# Mutating a nanobody against a NIPSNAP domain-containing protein

The target is a NIPSNAP domain-containing protein.

Target sequence: MITCVVHYKIDPDKLADFERFSRAWIYLVNKHKGQHHGYFLPSEGASDVALALFSFESLAAYEQYRTRFGKDKEFIAADKIRDESGCVIRYERTFMRPLLPNEVDGPPDGWQK

Starting nanobody: QVQLVESGGGLVRPGGSLRLSCAASGSISSFDKMGWYRQAPGKQRELVARIYDSGIADYADSVKGRFTISRDNAKNAVYLQMNSLKPEDTAVYYCNAYLFDIIDYNYWGQGTQVTVSS

Predicted structure:
């Protein structure tokens, strides 16, 4: 399993547009065999950054998902929110090995009492 | 490195037509998305038309039905056919190419002036 971590620089005046984009993208990742872990939006601190995490079985599965970007009408509609509003200034991706809460079944060894 | 060079701009009367061309240079023969933006004096740059490597195209409401975007992957070129031009279409038109990778790569041309005036 591999997790795509997306670091966004956003326009804080266009946060509502970014939320519409983010909601659409969560749906699309889940529909196309991914597991979205959420978007994390500004609250306290910097007003112009956001984070998104989603996983696929492998980089090969991610690349198959990616091929739909220019072919699927729903991806094209979601991407239009971004292009028309200008809510995303830039983004960067890293791919990481996940350690998710559902992989933890209890206290660490030696913690029980 | 990718360079984009626009051509085909000029002066035209209302109701006229122009065809903009954008030639890409460099080693990349395809982009995930290419498009045209425009900027009138004192205004923000706005999306006009975009086309994906699949051939699917989309347009701003203000130009829908009048403008047609197309691409030729073999020539690394994108075109904008502009019909029924209005004074409101007066702007500098910029070609944009987008490559979806670890970071987003956006490439911009230098722009070509389109002036619609009687």
């Amino acid at each position: 399993m591999i997790t795509c971590v997306v670091h966004y620089k956003i326009d804080p005046d266009k946060l509502a547009d970014f939320e519409r984009f983010s909601r659409a993208w969560i749906y699309l990742v889940n529909k196309h065999k991914g597991q979205h872990h959420g978007y994390f939006l500004p609250s306290e601190g910097a007003s112009d950054v956001a984070l998104a995490l989603f996983s696929f079985e492998s980089l090969a599965a991610y690349e198959q998902y990616r091929t739909r970007f220019g072919k699927d009408k729903e991806f094209i509609a979601a991407d239009k929110i971004r292009d028309e509003s200008g809510c995303v200034i830039r983004y960067e991706r890293t791919f990481m090995r996940p350690l998710l809460p559902n992989e933890v079944d209890g206290p660490p060894d030696g913690w029980q009492k | 490195q990718v360079q984009l060079v626009e051509s085909g701009g000029g002066l035209v009367r209302p109701g006229g037509s122009l065809r903009l061309s954008c030639a890409a240079s460099g080693s990349i023969s395809s982009f995930d998305k290419m498009g045209w933006y425009r900027q009138a004096p004192g205004k923000q740059r706005e999306l006009v038309a975009r086309i994906y490597d699949s051939g699917i195209a989309d347009y701003a409401d203000s130009v829908k039905g009048r403008f047609t975007i197309s691409r030729d992957n073999a020539k690394n070129a994108v075109y904008l056919q502009m019909n029924s031009l209005k004074p409101e279409d007066t702007a500098v038109y910029y070609c944009n190419a987008y490559l979806f990778d670890i970071i987003d790569y956006n490439y911009w041309g230098q722009g070509t002036q389109v002036t619609v005036s009687s």

Nothing here is measured experimentally; structures and binding effects alike are computational predictions.

## Ser54→His + Asp58→Glu + Ile103→Val

This candidate is computed to be strongly unfavorable. In the parent sequence (numbered sequentially along each chain), the nanobody's CDR2 Ser54 hydrogen-bonds to the backbone of target Gly70, Asp58 forms a salt bridge with target Lys80, and CDR3 Ile103 only grazes the surface. The mutant cannot be placed reliably, so no single mutation can be blamed.

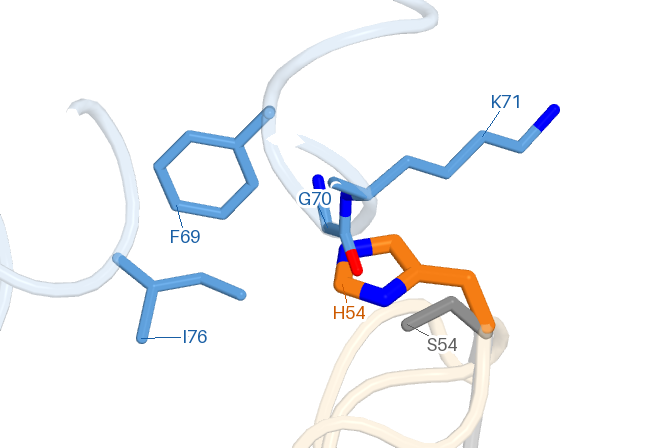
Ser54→His overlaid on the parent's pose near target Gly70 and Lys71, with the old side chain gray, the new one orange and target residues blue. In every panel, a dashed line is a polar contact in that particular model; the discussion ignores those that don't recur across predictions.

## Ile102→Ala

Trimming this CDR3 side chain is computed to be favorable, and the candidate becomes the parent sequence. Position 102 loses its backbone hydrogen bond to target Arg93, but its neighbors rearrange. Nanobody Tyr98 now rests against target Phe69 and hydrogen-bonds to Arg82, while the backbone of nanobody Phe100 trades target Arg66 for Tyr91. Any benefit probably comes from the loop resettling, since the alanine makes no lasting contact.

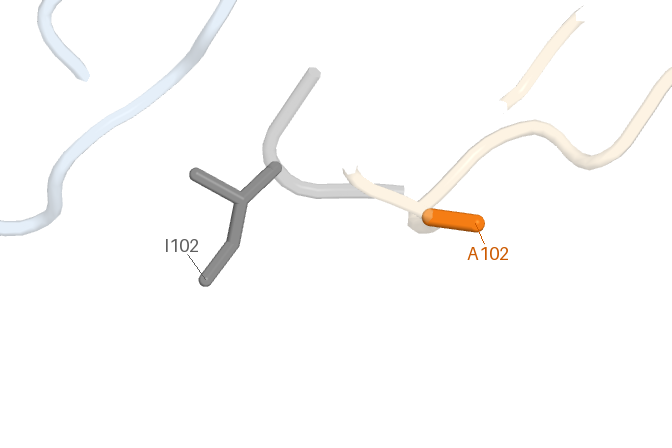
Ile102→Ala with the old binder overlaid on the new pose and no target residue close enough to draw.

## Asp32→Leu + Arg50→Pro + Phe100→Leu

Together these mutations are computed to be unfavorable. CDR1 Asp32 exchanges its salt bridge to target Arg66 for a leucine contact with Phe69. CDR2 Arg50 pairs with target Asp79 and Asp83, hydrogen-bonds to the Ile76 backbone and lies along Lys80; proline does none of this. Nanobody Leu100 also reaches less of the target than phenylalanine does. The lost charge pairing is a plausible cause.

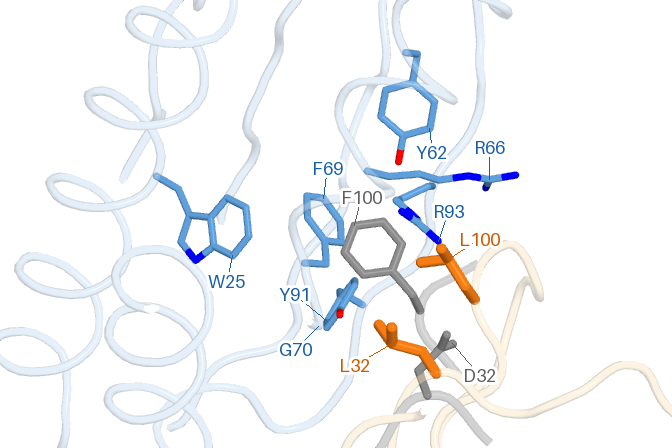
Phe100→Leu and Asp32→Leu with target Arg66, Phe69, Tyr91 and Arg93.

## Ser54→Arg

Arginine here is computed to be strongly unfavorable. The parent's serine hydrogen-bonds to the backbone of target Gly70, whereas the mutant has no trustworthy binding geometry. Such a close approach to a target loop may leave little room for a large side chain, which would fit the histidine candidate too.

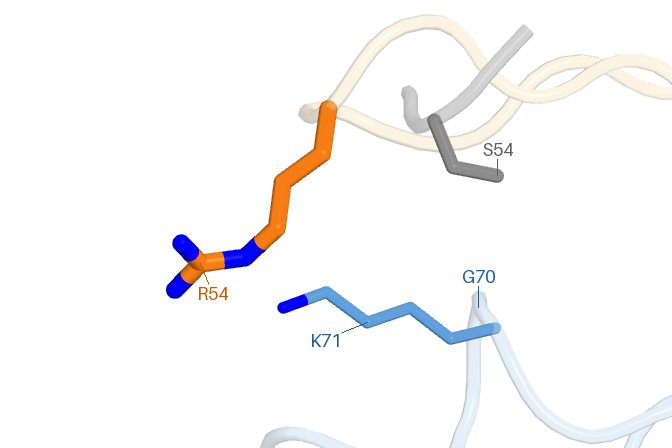
Ser54→Arg beside target Gly70 and Lys71.

## Asp58→Gly + Tyr98→Arg + Tyr105→Phe

The computed effect is strongly unfavorable. The nanobody gives up the carboxylate that pairs with target Lys80, the Tyr98 ring that lies against target Phe69 and Tyr91, and the Tyr105 hydroxyl that reaches the target backbone at Arg90 and Tyr91. The resulting complex is too uncertain to show which loss matters.

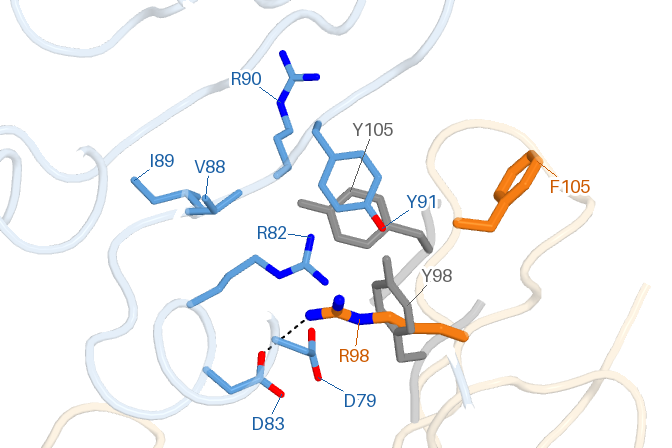
Tyr98→Arg and Tyr105→Phe with target Arg82, Asp83, Arg90 and Tyr91.

## Tyr52→Asp

This CDR2 mutation is computed to be strongly unfavorable. Nanobody Tyr52 covers target Phe69, Gly70 and Ile76 and hydrogen-bonds to Asp79. No dependable pose emerges for aspartate, but it would likely uncover that nonpolar patch and bring negative charge toward an acidic helix.

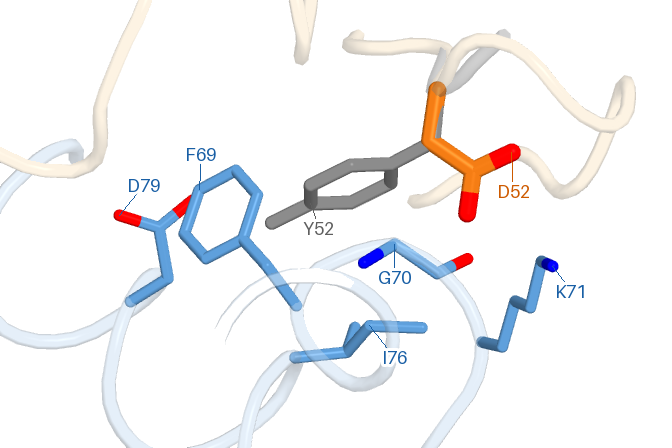
Tyr52→Asp overlaid on the parent's pose near target Phe69, Gly70, Ile76 and Asp79.

## Tyr52→Phe + Phe100→Tyr + Asp104→Met

This combination is computed to be favorable and joins Ala102 in the parent sequence. Nanobody Phe52 still covers target Gly70 and Ile76 but cannot hydrogen-bond to Asp79, a job the new hydroxyl of nanobody Tyr100 takes over. Where CDR3 Asp104 has no stable partner, methionine lies against target Arg90 and Tyr91 and pairs backbone to backbone with the latter.

The backbones of nanobody Asp101 and Ala102 also engage this strand, although Asp58 loses its salt bridge. Closer strand pairing may explain the gain, but the mutations are not tested separately.

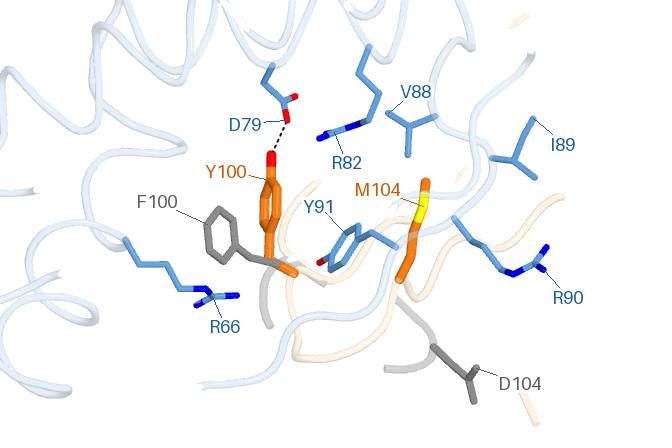
Phe100→Tyr and Asp104→Met with target Arg66, Asp79, Arg90 and Tyr91.

## Tyr98→Asn

Asparagine at this CDR3 position is computed to be strongly unfavorable. In the current parent sequence, Tyr98 only brushes target Arg82 and Tyr91, and asparagine makes no persistent contact, so direct interactions hardly explain the size of the drop. The effect may be indirect: nanobody Tyr100 and Ala102 lose their hydrogen bonds to target Asp79 and Arg93, respectively.

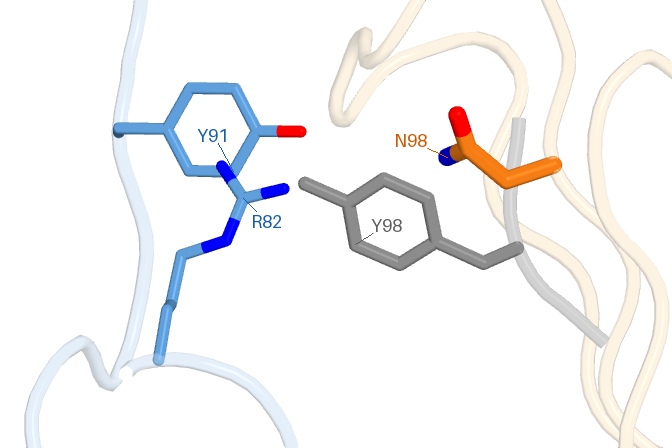
Tyr98→Asn near target Arg82 and Tyr91.

## Phe52→Leu + Ile56→Tyr + Tyr59→Lys

These CDR2 changes are computed to be strongly unfavorable. In the parent sequence, Phe52 and Ile56 both press against target Ile76, and the backbone of nanobody Tyr59 hydrogen-bonds to target Lys80. Reshaping that nonpolar pair could spoil the fit, though the mutant yields no reliable complex to confirm it.

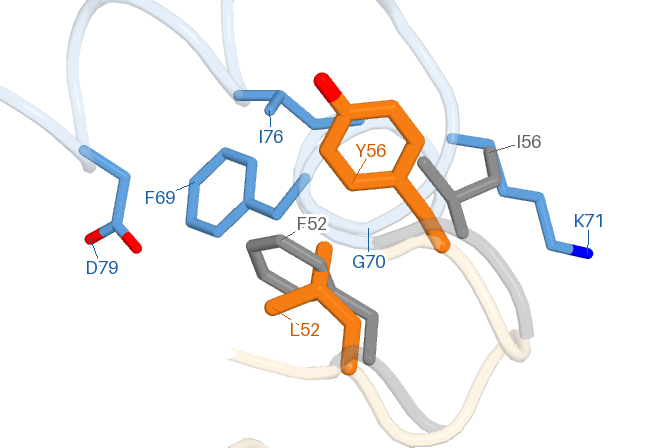
Phe52→Leu and Ile56→Tyr with target Gly70, Lys71 and Ile76.

## Ala102→Ile

Restoring isoleucine is computed to be roughly neutral, so alanine stays. The backbone bond to target Arg93 persists and the larger side chain reaches target Phe95, while nanobody Asp101 loses its backbone bond to target Tyr91. Alanine's earlier advantage apparently depends on the surrounding sequence.

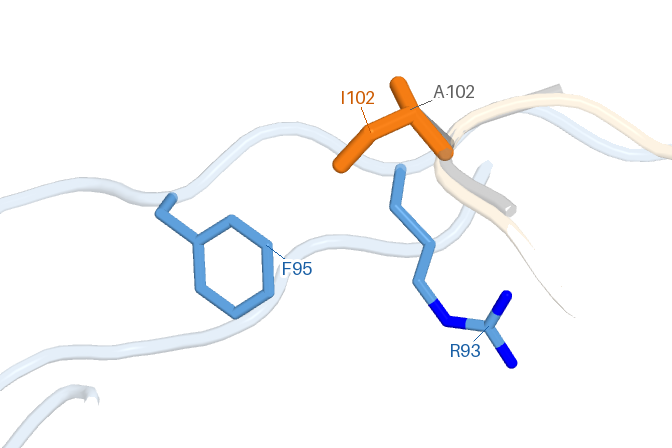
Ala102→Ile beside target Arg93 and Phe95.

## Tyr98→Lys

Lysine is computed to be favorable and is carried into the parent sequence. It replaces a marginal aromatic contact with a salt bridge to target Asp83. Nanobody Tyr100 releases target Asp79 and settles against Arg82 and Tyr91, and nanobody Asp101 gains a salt bridge with target Arg93.

A long, positive side chain seems to reach the acidic helix as asparagine cannot. The earlier arginine at this position comes with other mutations, so it is no clean test of charge.

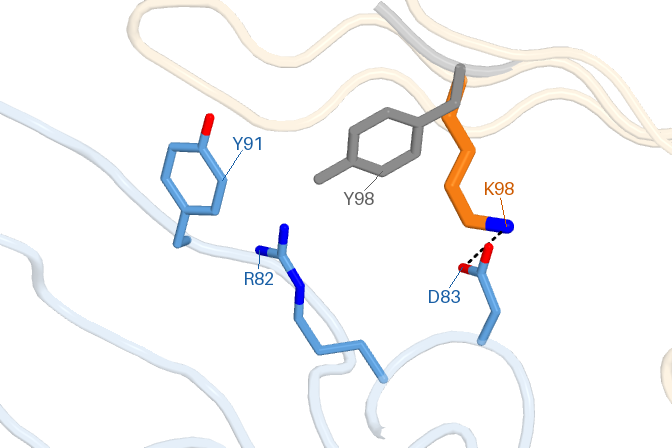
Tyr98→Lys with target Arg82, Asp83 and Tyr91.

## Tyr100→Phe + Asp101→His + Ala102→Arg

This candidate is computed to make little difference, and the parent sequence stands. Nanobody Phe100 keeps the tyrosine's contacts, suggesting the hydroxyl is now dispensable. Position 101 loses its salt bridge to target Arg93 as position 102 gains one with target Glu92. Those changes may cancel, and the loop's backbone hydrogen bonds survive.

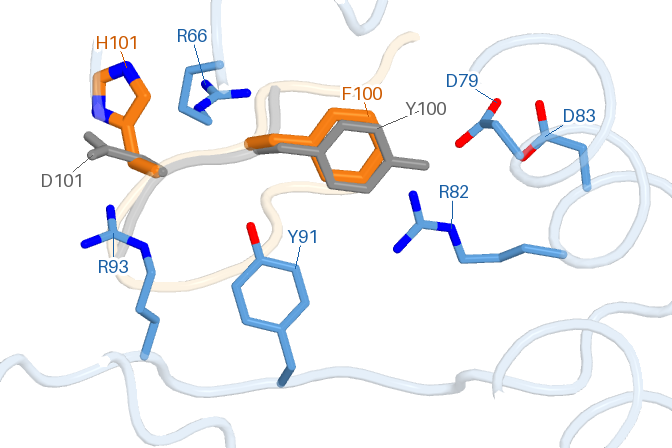
Tyr100→Phe and Asp101→His with target Arg66, Arg82, Tyr91 and Arg93.

## Arg50→His

On its own, this mutation is computed to be strongly unfavorable. The shorter, mostly uncharged histidine scarcely reaches target Asp79 and Asp83, and arginine's contacts with target Ile76 and Lys80 disappear. Nanobody Tyr100 picks up hydrogen bonds to the aspartates, but these appear to be a poor substitute for the salt bridges.

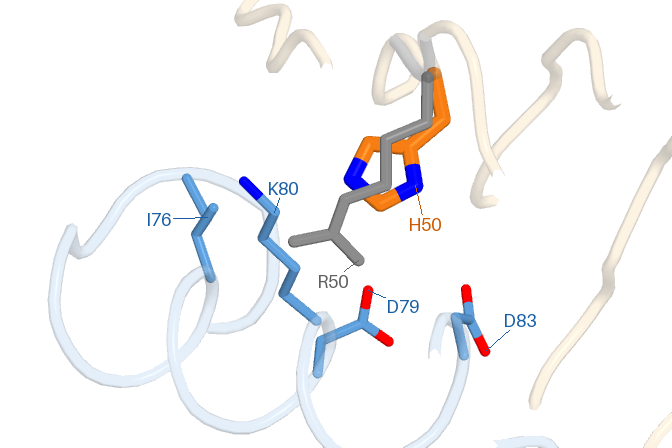
Arg50→His with target Ile76, Asp79, Lys80 and Asp83.

## Asp32→Gln + Arg50→Lys + Ser54→Thr

The set is computed to be strongly unfavorable. Nanobody Lys50 preserves the salt bridges to target Asp79 and Asp83, but loses the bond to the Ile76 backbone and the packing against Lys80. Nanobody Gln32 forfeits the salt bridge to target Arg66, while Thr54 still hydrogen-bonds to target Gly70. Arginine's broad guanidinium group may offer more than charge, although the other mutations could share responsibility.

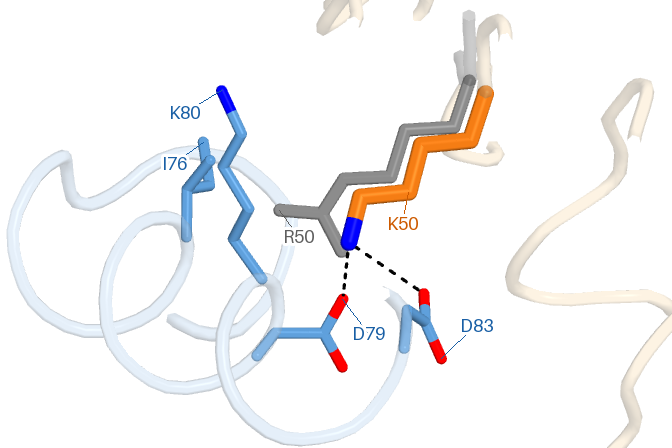
Arg50→Lys with target Ile76, Asp79, Lys80 and Asp83.

## Arg50→Asp + Ser54→Ala + Ile103→Val

Here too the computed outcome is strongly unfavorable. Nanobody Asp50 puts negative charge beside target Asp79, and nanobody Lys98 loses its salt bridge to target Asp83. Alanine at 54 touches target Lys71 but lacks the hydroxyl for Gly70, while valine at 103 keeps the contact with target Glu92. Charge reversal is the likeliest cause.

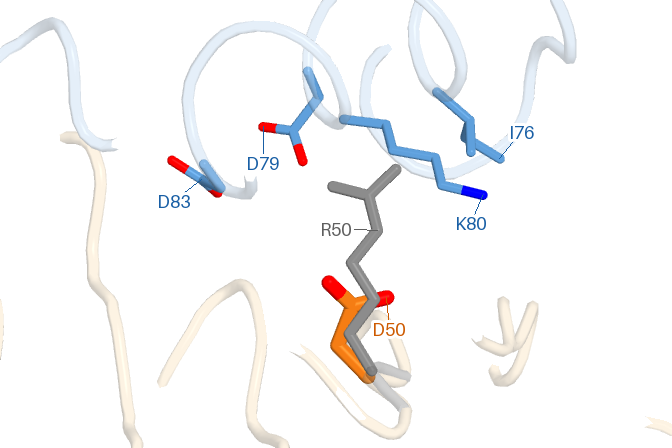
Arg50→Asp with target Ile76, Asp79, Lys80 and Asp83.

## Ala102→Gln

Glutamine is computed to be about neutral and is not kept. Either residue pairs with target Arg93 through the backbone, which probably explains why the side chain matters so little in this setting.

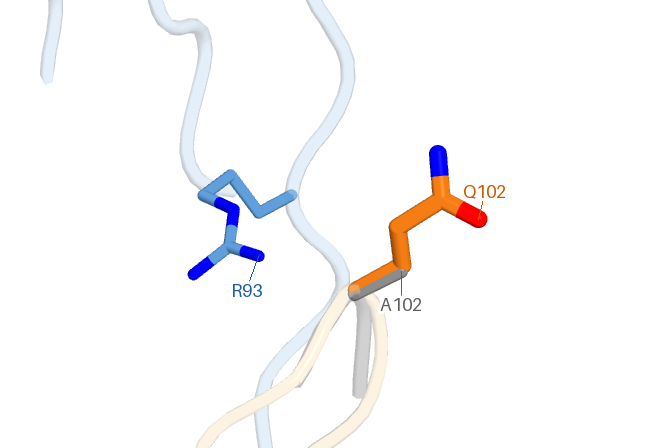
Ala102→Gln beside target Arg93.

## What this target wants from a binder

The best design carries Tyr52→Phe + Tyr98→Lys + Phe100→Tyr + Ile102→Ala + Asp104→Met. It is computed to be far more favorable than the start, with a confidently predicted interface.

Final sequence: QVQLVESGGGLVRPGGSLRLSCAASGSISSFDKMGWYRQAPGKQRELVARIFDSGIADYADSVKGRFTISRDNAKNAVYLQMNSLKPEDTAVYYCNAKLYDAIMYNYWGQGTQVTVSS

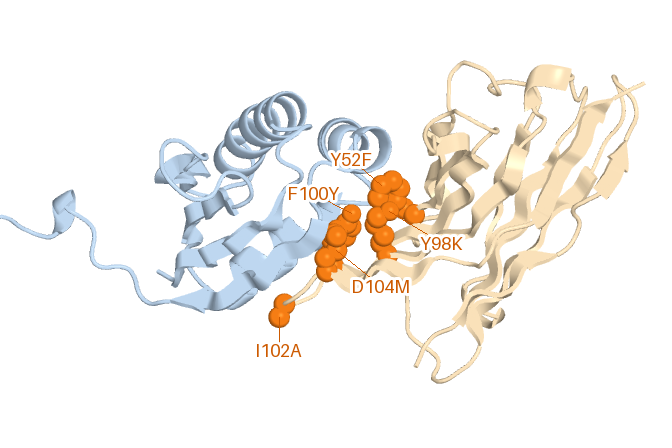
The whole final complex, with the target pale blue, the binder pale orange and side chains that differ from the start as orange spheres.

The predictions favor positive charge facing the target's helical Asp79 and Asp83, supplied by nanobody Lys33, Arg50 and Lys98. Single mutations support arginine at 50 and lysine at 98. Nearby, the favored designs keep an aromatic ring at 52 and isoleucine at 56 against target Ile76, a small hydrogen-bonding serine at 54 beside target Gly70, and aspartate at 32 opposite target Arg66.

Along the target strand from Tyr91 to Arg93, the models favor backbone pairing with CDR3, accompanied by an aromatic residue at nanobody position 100 and methionine at 104. With that arrangement in place, position 102 tolerates varied side chains.

The predictions argue against replacing nanobody Arg50, placing acids at 50 or 52, putting a bulky residue at 54, or shortening 98 to asparagine.